Side-chain substitutions in a minibinder against a bacterial histidine triad protein

The target was a bacterial histidine triad (HIT) protein: MRKEDCLFCKIVAGEIPSAKVYEDDRVLAFEDVNPQMPVHTLIVPKNHYDNIGDGIPDDEMGYLFNTVKKIAELKGIAESGYRVIVNTNDDAQQSVHHIHVHVLGGAPMNSGDPSAK

The starting design was a helical minibinder of 66 residues: SKKEREKEYKKAEKATRAEAKKQGYSDKQIDKALKKFAKFLKKHPGIPASMIRPLMLNYVVALLRQ

Backbone model:
């Protein structure tokens, strides 16, 4: 399942180049083009869902999140630590409306608490 | 409009160049990647103007990283 006007569907289809980290028949992981940490990898399902509330089946959700372990190992941050973020809709600043899981690491991080300002 | 689309393309090109230079790529490398993006965009006339900036950024930076 793909959406014609989706940036990440075009990346999955190979129509737009990406710096691939991992790929199988269900997911694609590639480097964010504007990294916020020394390691900033995105994992996307190959099927299009706008966000985690868009009816993604349990098995696809589980597979997607289980891929994080593979990325952390491939990027060398499994021991040192990493943060996993999924943004949904405007208040969370989801810019591309295709589920993508951020894997961030490679340096110490500040608190992720939005109330701490 | 064609005028609006051309304006958006130039804005996207400026922003993309700034980001790629921040990441350490030369103007020559960026120009080459922008040429490839322009050819890609010609083959996809249905792409709306609103997608040009994010599409160009992703295409160009990913190509440069290869």
């Amino acid at each position: 399942m793909r959406k014609e006007d989706c940036l990440f569907c075009k990346i999955v289809a190979g129509e737009i180049p990406s710096a691939k980290v991992y790929e199988d028949d269900r997911v694609l992981a590639f480097e964010d083009v504007n990294p916020q940490m020394p390691v900033h990898t995105l994992i996307v399902p190959k099927n299009h869902y706008d966000n985690i509330g868009d009816g993604i089946p349990d098995d696809e959700m589980g597979y997607l999140f289980n891929t994080v372990k593979k990325i952390a190992e491939l990027k060398g941050i499994a021991e040192s630590g990493y943060r996993v973020i999924v943004n949904t809709n405007d208040d969370a600043q989801q810019s591309v409306h295709h589920i993508h899981v951020h894997v961030l690491g490679g340096a110490p991080m500040n608190s992720g608490d939005p109330s701490a300002k | 409009s064609k005028k609006e689309r051309e304006k958006e393309y130039k804005k996207a090109e400026k922003a993309t160049r700034a980001e790629a230079k921040k990441q350490g790529y030369s103007d020559k490398q960026i120009d080459k990647a922008l040429k490839k993006f322009a050819k890609f965009l010609k083959k996809h006339p249905g792409i709306p103007a609103s997608m040009i900036r994010p599409l160009m950024l992703n295409y160009v930076v990913a190509l440069l990283r290869q």

The site on the target consisted mostly of loops. Asp5 and Cys6 led into a helical stretch bearing Leu7, Phe8, Lys10 and Ile11, followed by a loop of Glu15, Ile16, Pro17, Ser18 and Ala19. Glu31, on a strand, and the loop residues Asp32, Val33, Asn34 and Pro35 completed it.

All structures and binding effects described here were computed, and none was measured. Each mutant was made from the best design so far, called the template, and compared with it. The initial template was the starting design, which the model could not place reliably on the target.

Our model estimated that alanine in place of Val61, together with isoleucine in place of Ala62, diminished binding. These substitutions shrank one side chain and enlarged its neighbour on the binder's third helix. Neither design had a dependable pose, so contacts could not explain the loss, and neither substitution could be blamed alone.

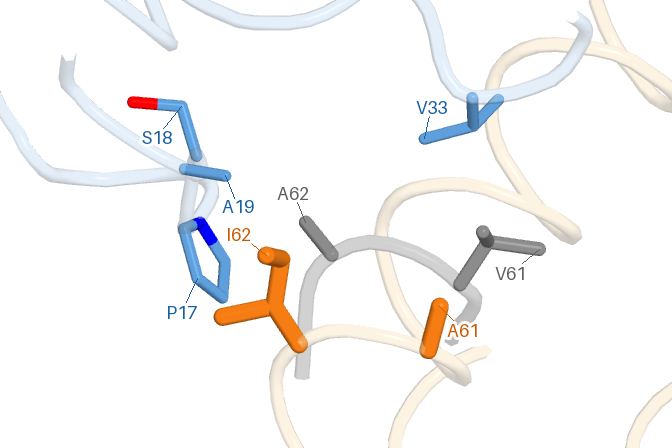
Alanine in place of Val61 and isoleucine in place of Ala62, with old side chains in gray, new ones in orange, and the target's Pro17, Ser18, Ala19 and Val33 in blue. Only one of the repeated predictions is pictured each time, with dashes for its possible hydrogen bonds; the text counts only contacts that most of the models share.

The mutant with isoleucine in place of Tyr59 showed a predicted loss in affinity. Its position on the target was also uncertain. The aromatic ring at this third-helix position may have offered something that a shorter, branched side chain could not, and the tyrosine stayed.

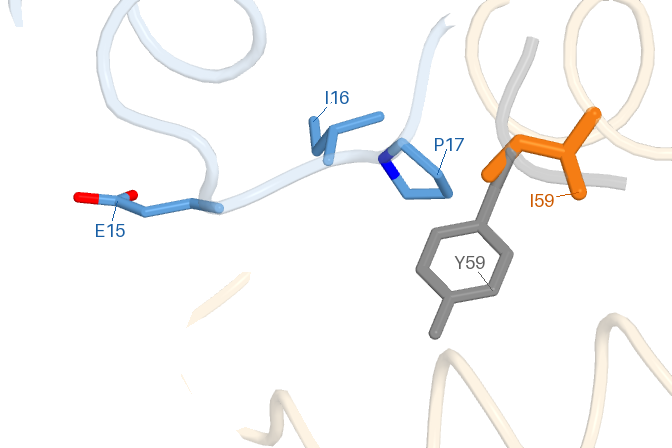
Isoleucine in place of Tyr59, with the target's Glu15, Ile16 and Pro17.

When glutamine was introduced in place of Glu19, predicted binding was essentially unchanged. The new amide, on the first helix, was modelled lying against the target's Asn34 and hydrogen bonding to it. The template offered no reliable contacts for comparison, but a plausible hydrogen bond evidently did not guarantee a gain. Glutamate was retained.

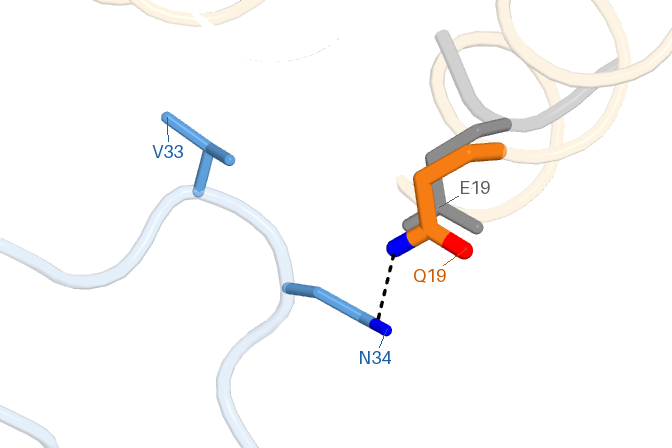
Glutamine in place of Glu19, with the target's Val33 and Asn34.

According to the model, tyrosine in place of Leu57 likely diminished binding. A larger ring with a polar hydroxyl replaced an aliphatic side chain on the third helix. With no trustworthy pose before or after, the cause remained open, and the starting design was still the template.

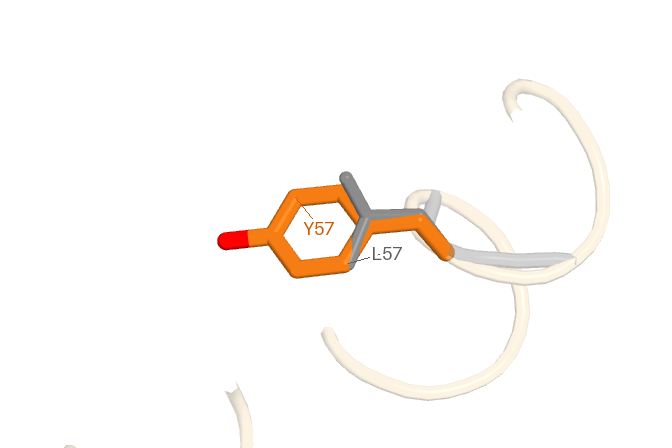
Tyrosine in place of Leu57, with the old binder laid onto the new pose and no target residue near enough to draw.

The computed verdict on glycine in place of Ala62 was greatly improved binding. The binder now took a well-defined position, with Gly62 just grazing the target's Pro17, Ser18, Ala19 and Val33. Glycine usually costs a helix some stability, but its lack of a side chain allows a very close approach. Removing the methyl group may therefore have let the third helix settle against both target loops. This mutant became the template.

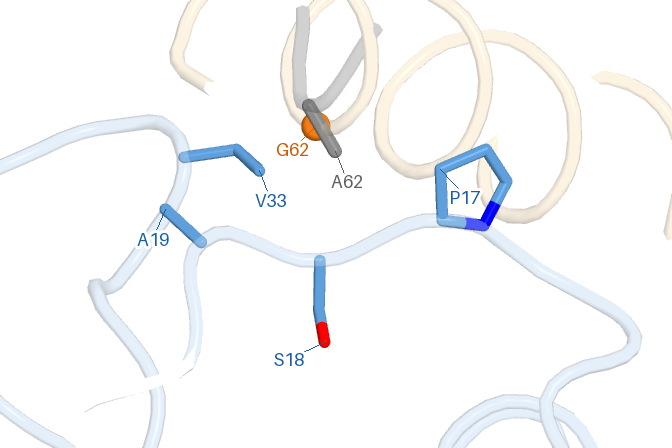
Glycine in place of Ala62, with the target's Pro17, Ser18, Ala19 and Val33.

Our model estimated that glutamate in place of Leu63 made little difference to binding. The leucine, on the third helix, had rested on the target's Pro17, which the glutamate only brushed. The binder's Gln66 also lost its hydrogen bond to the backbone of the target's Ser18. Neither interaction appeared essential, but nothing was gained overall and leucine stayed.

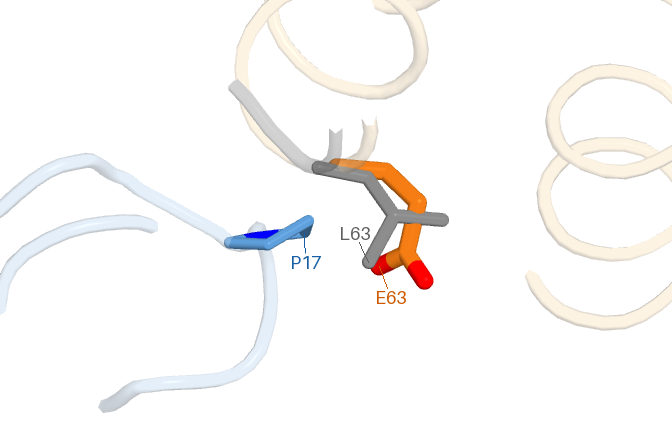
Glutamate in place of Leu63, with the target's Pro17.

The mutant with alanine in place of Glu19 showed a large predicted loss in affinity. Glu19 had lain against the target's Asn34, and after its truncation the binder could no longer be placed with confidence. The first helix may have needed that support in this particular template, though the contacts could not establish it. The mutant was set aside.

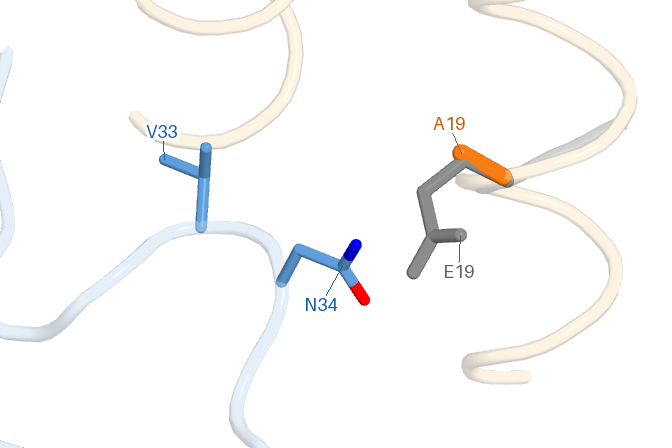
Alanine in place of Glu19, laid onto the earlier design's pose, with the target's Val33 and Asn34.

When tryptophan in place of Glu19 and histidine in place of Leu55 were introduced together, predicted binding was greatly weakened. In the template, Glu19 met the target's Asn34, and Leu55, on the third helix, met the target's Ile16. The mutant had no reliable pose. Tryptophan may have been too bulky, or histidine too polar beside an isoleucine, but the two effects could not be separated.

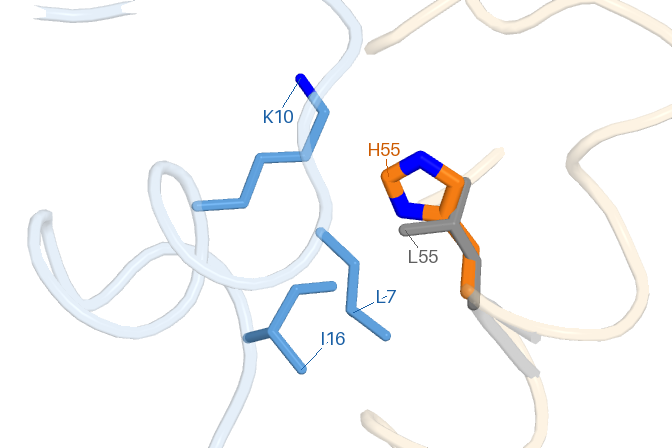
Histidine in place of Leu55, laid onto the earlier design's pose, with the target's Leu7, Lys10 and Ile16.

According to the model, alanine in place of Glu19 combined with methionine in place of Arg65 likely enhanced binding. Ala19 kept only a faint contact with the target's Asn34. Near the end of the third helix, Arg65 had leaned on the target's Glu31 and hydrogen bonded to the backbone of Asp32. Met65 gave up that bond and lay against both Glu31 and Val33.

Because Ala19 alone had fared badly in the same template, the rescue could be assigned to methionine, whose flexible, nonpolar chain plausibly suited the target's Val33. Methionine was never tried with Glu19, so whether alanine added anything was unknown. Both substitutions were carried forward alongside Gly62.

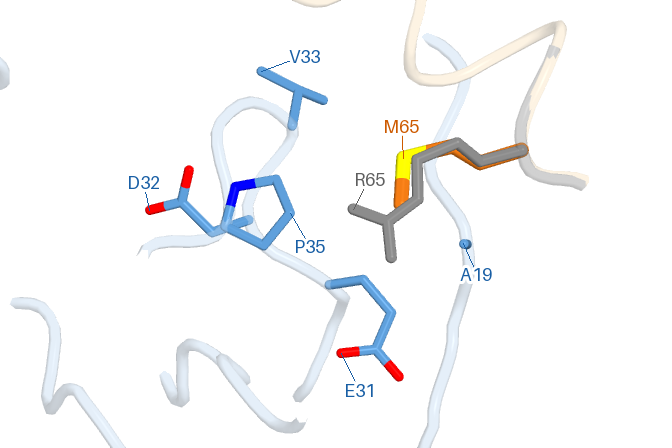
Methionine in place of Arg65, with the target's Ala19, Glu31, Asp32, Val33 and Pro35.

The computed verdict on tryptophan in place of Tyr59 was much worse binding. The tyrosine had covered the target's Ile16 and Pro17, a natural arrangement because aromatic rings pair well with proline. With tryptophan, the pose became uncertain. Since the smaller isoleucine had also lost ground earlier, this position seemed to depend on tyrosine's particular shape or hydroxyl more than on hydrophobicity alone.

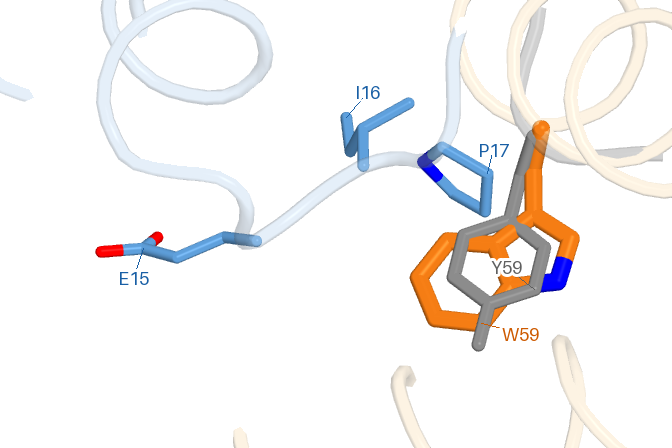
Tryptophan in place of Tyr59, laid onto the earlier design's pose, with the target's Glu15, Ile16 and Pro17.

Our model estimated that glutamate in place of Gln66 left binding about the same. This terminal loop residue had hydrogen bonded to the backbone of the target's Ser18, whereas glutamate merely skimmed Pro17, Ser18 and Ala19. Meanwhile the binder's Gln23 gained contact with the target's Pro35. Either the changes offset each other or both mattered little, and the template was kept.

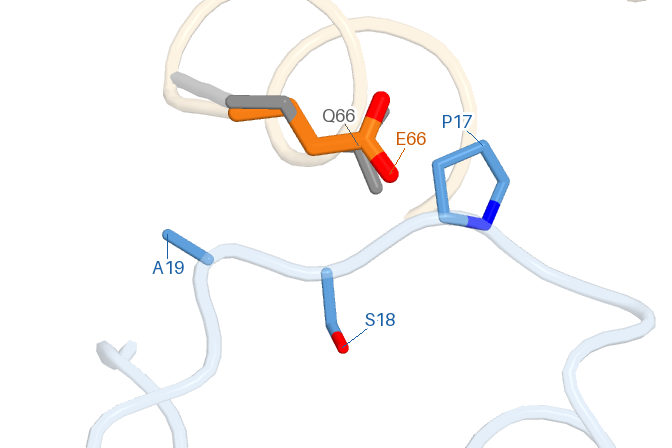
Glutamate in place of Gln66, with the target's Pro17, Ser18 and Ala19.

The mutant with tyrosine in place of Gln23 showed a large predicted loss in affinity. From the first helix, Gln23 had made a hydrogen bond to the backbone of the target's Val33, and the mutant had no dependable placement. A bond to backbone demands a particular reach and angle, which a bulky, rigid ring probably could not reproduce.

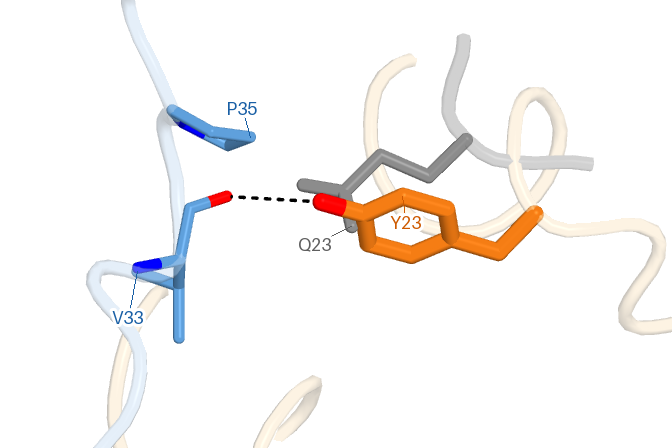
Tyrosine in place of Gln23, with the target's Val33 and Pro35.

When phenylalanine in place of Leu57 and leucine in place of Tyr59 were introduced, predicted binding fell sharply. Leu57 had sat against the target's Val33, and Tyr59 against its Ile16 and Pro17, so contacts with both loops were at stake. Although both new residues were hydrophobic, the model found no convincing pose. This suggested a mismatch of shape at one or both positions.

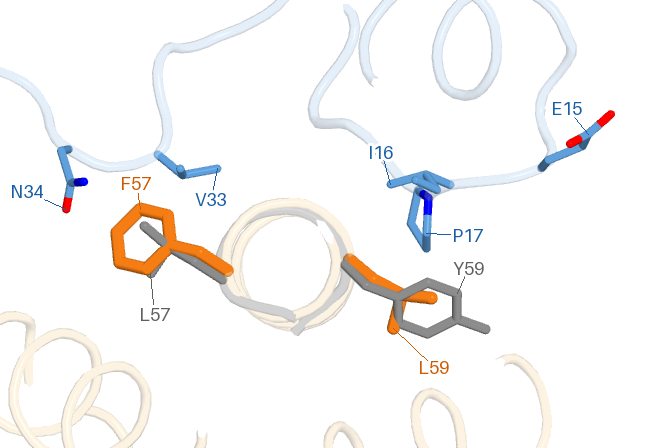
Phenylalanine in place of Leu57 and leucine in place of Tyr59, laid onto the earlier design's pose, with the target's Glu15, Ile16, Pro17, Val33 and Asn34.

According to the model, valine in place of Leu57 with arginine in place of Tyr59 likely diminished binding by a wide margin. The defined pose was again lost. Valine may have been too short to reach the target's Val33, and arginine may have been a poor substitute for a ring over Ile16 and Pro17, despite the acidic Glu15 nearby. Neither substitution was tested alone, and neither was kept.

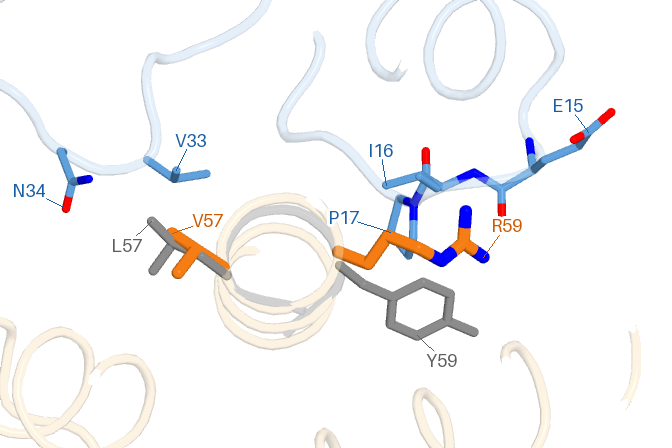
Valine in place of Leu57 and arginine in place of Tyr59, laid onto the earlier design's pose, with the target's Glu15, Ile16, Pro17, Val33 and Asn34.

The computed verdict on tyrosine in place of Phe40 with methionine in place of Gln66 was that binding held steady. On the second helix, Tyr40 preserved the phenylalanine's contacts with the target's Glu15 and Ile16 and added a hydrogen bond to Glu15. Met66 traded the bond to the target's Ser18 for contact with Pro17. Exposed hydrogen bonds often yield little because water competes for them, although opposing effects could also have cancelled here. The template did not change.

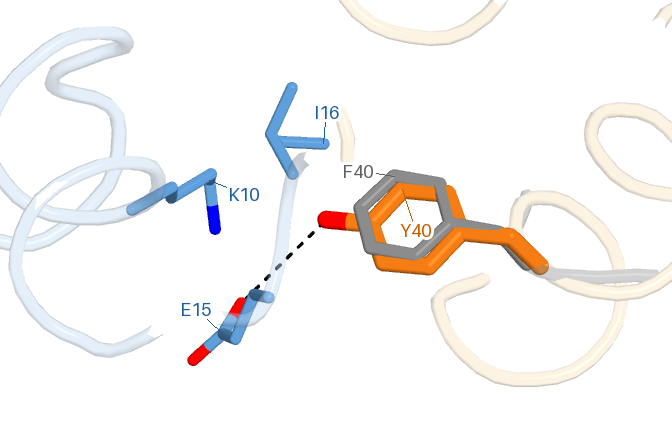
Tyrosine in place of Phe40, with the target's Lys10, Glu15 and Ile16.

Our model estimated that glutamate in place of Val61 greatly diminished binding. Val61 had made a hydrophobic contact with the target's Val33, and the mutant could not be positioned reliably. A likely reason was the cost of stripping water from a carboxylate against a nonpolar surface, perhaps worsened by repulsion from the target's Asp32.

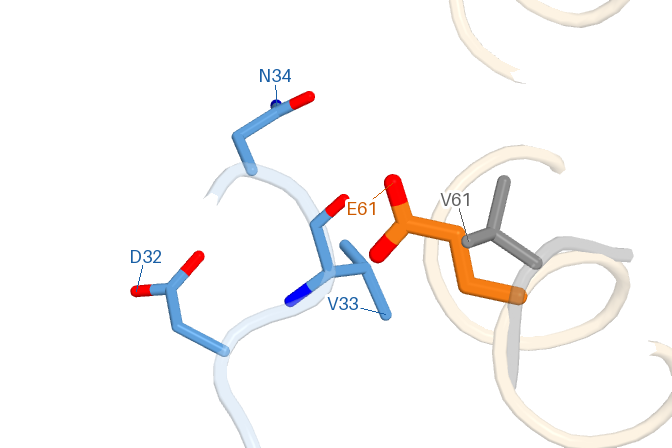
Glutamate in place of Val61, laid onto the earlier design's pose, with the target's Asp32, Val33 and Asn34.

The mutant with phenylalanine in place of Leu55 showed a predicted gain in affinity. In this template, leucine made only glancing contact with the target's Leu7, Lys10 and Ile16, while phenylalanine sat firmly against them. The larger ring probably filled space beside the aliphatic side chains and the hydrocarbon stem of the lysine. Elsewhere, the binder's Met65 exchanged contact with the target's Glu31 for contact with its Ala19. The substitution was kept.

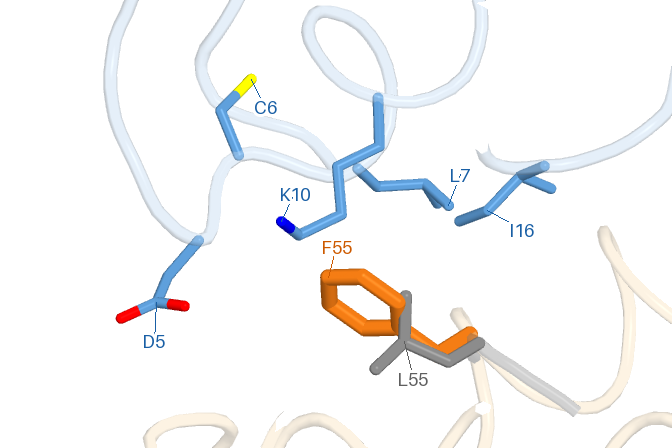
Phenylalanine in place of Leu55, with the target's Asp5, Cys6, Leu7, Lys10 and Ile16.

That mutant was the best design overall, with a confidently modelled interface and far better predicted binding than the start. It carried Ala19, Phe55, Gly62 and Met65.

Its sequence was: SKKEREKEYKKAEKATRAAAKKQGYSDKQIDKALKKFAKFLKKHPGIPASMIRPFMLNYVVGLLMQ

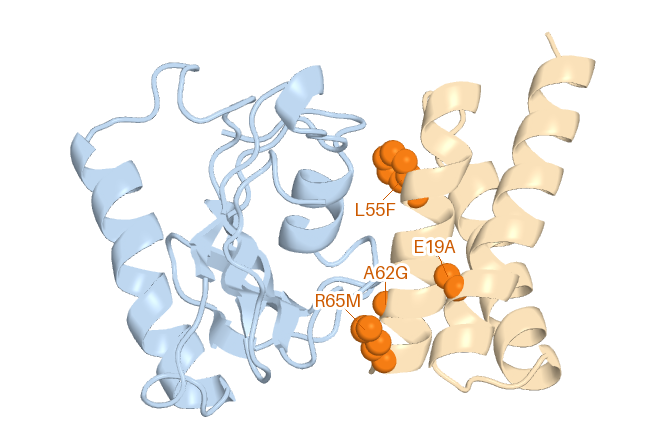
The whole final complex, with the target in pale blue, the binder in pale orange and the side chains that differ from the start as orange spheres.

Against this target, the predictions favored a closely fitting, largely nonpolar third helix. Glycine at binder position 62 gave the largest gain, apparently by leaving room. Phenylalanine at 55 suited the target's Leu7, Lys10 and Ile16, and tyrosine at 59 suited its Ile16 and Pro17. The binder's Leu57, Val61 and Met65 gathered around the target's Val33, whose backbone was hydrogen bonded by the binder's Gln23. Asn58 of the binder also lay against the target's Leu7, Ile11 and Val33, but was never varied.

Binder positions 40, 63 and 66 tolerated the substitutions tried, while alanine at 19 was acceptable only alongside Met65. The predictions favored avoiding a side chain at 62, a negative charge at 61, a bulky ring at 23, and the tested replacements for Leu57 and Tyr59. In general, they rewarded a closer nonpolar fit more than added hydrogen bonds.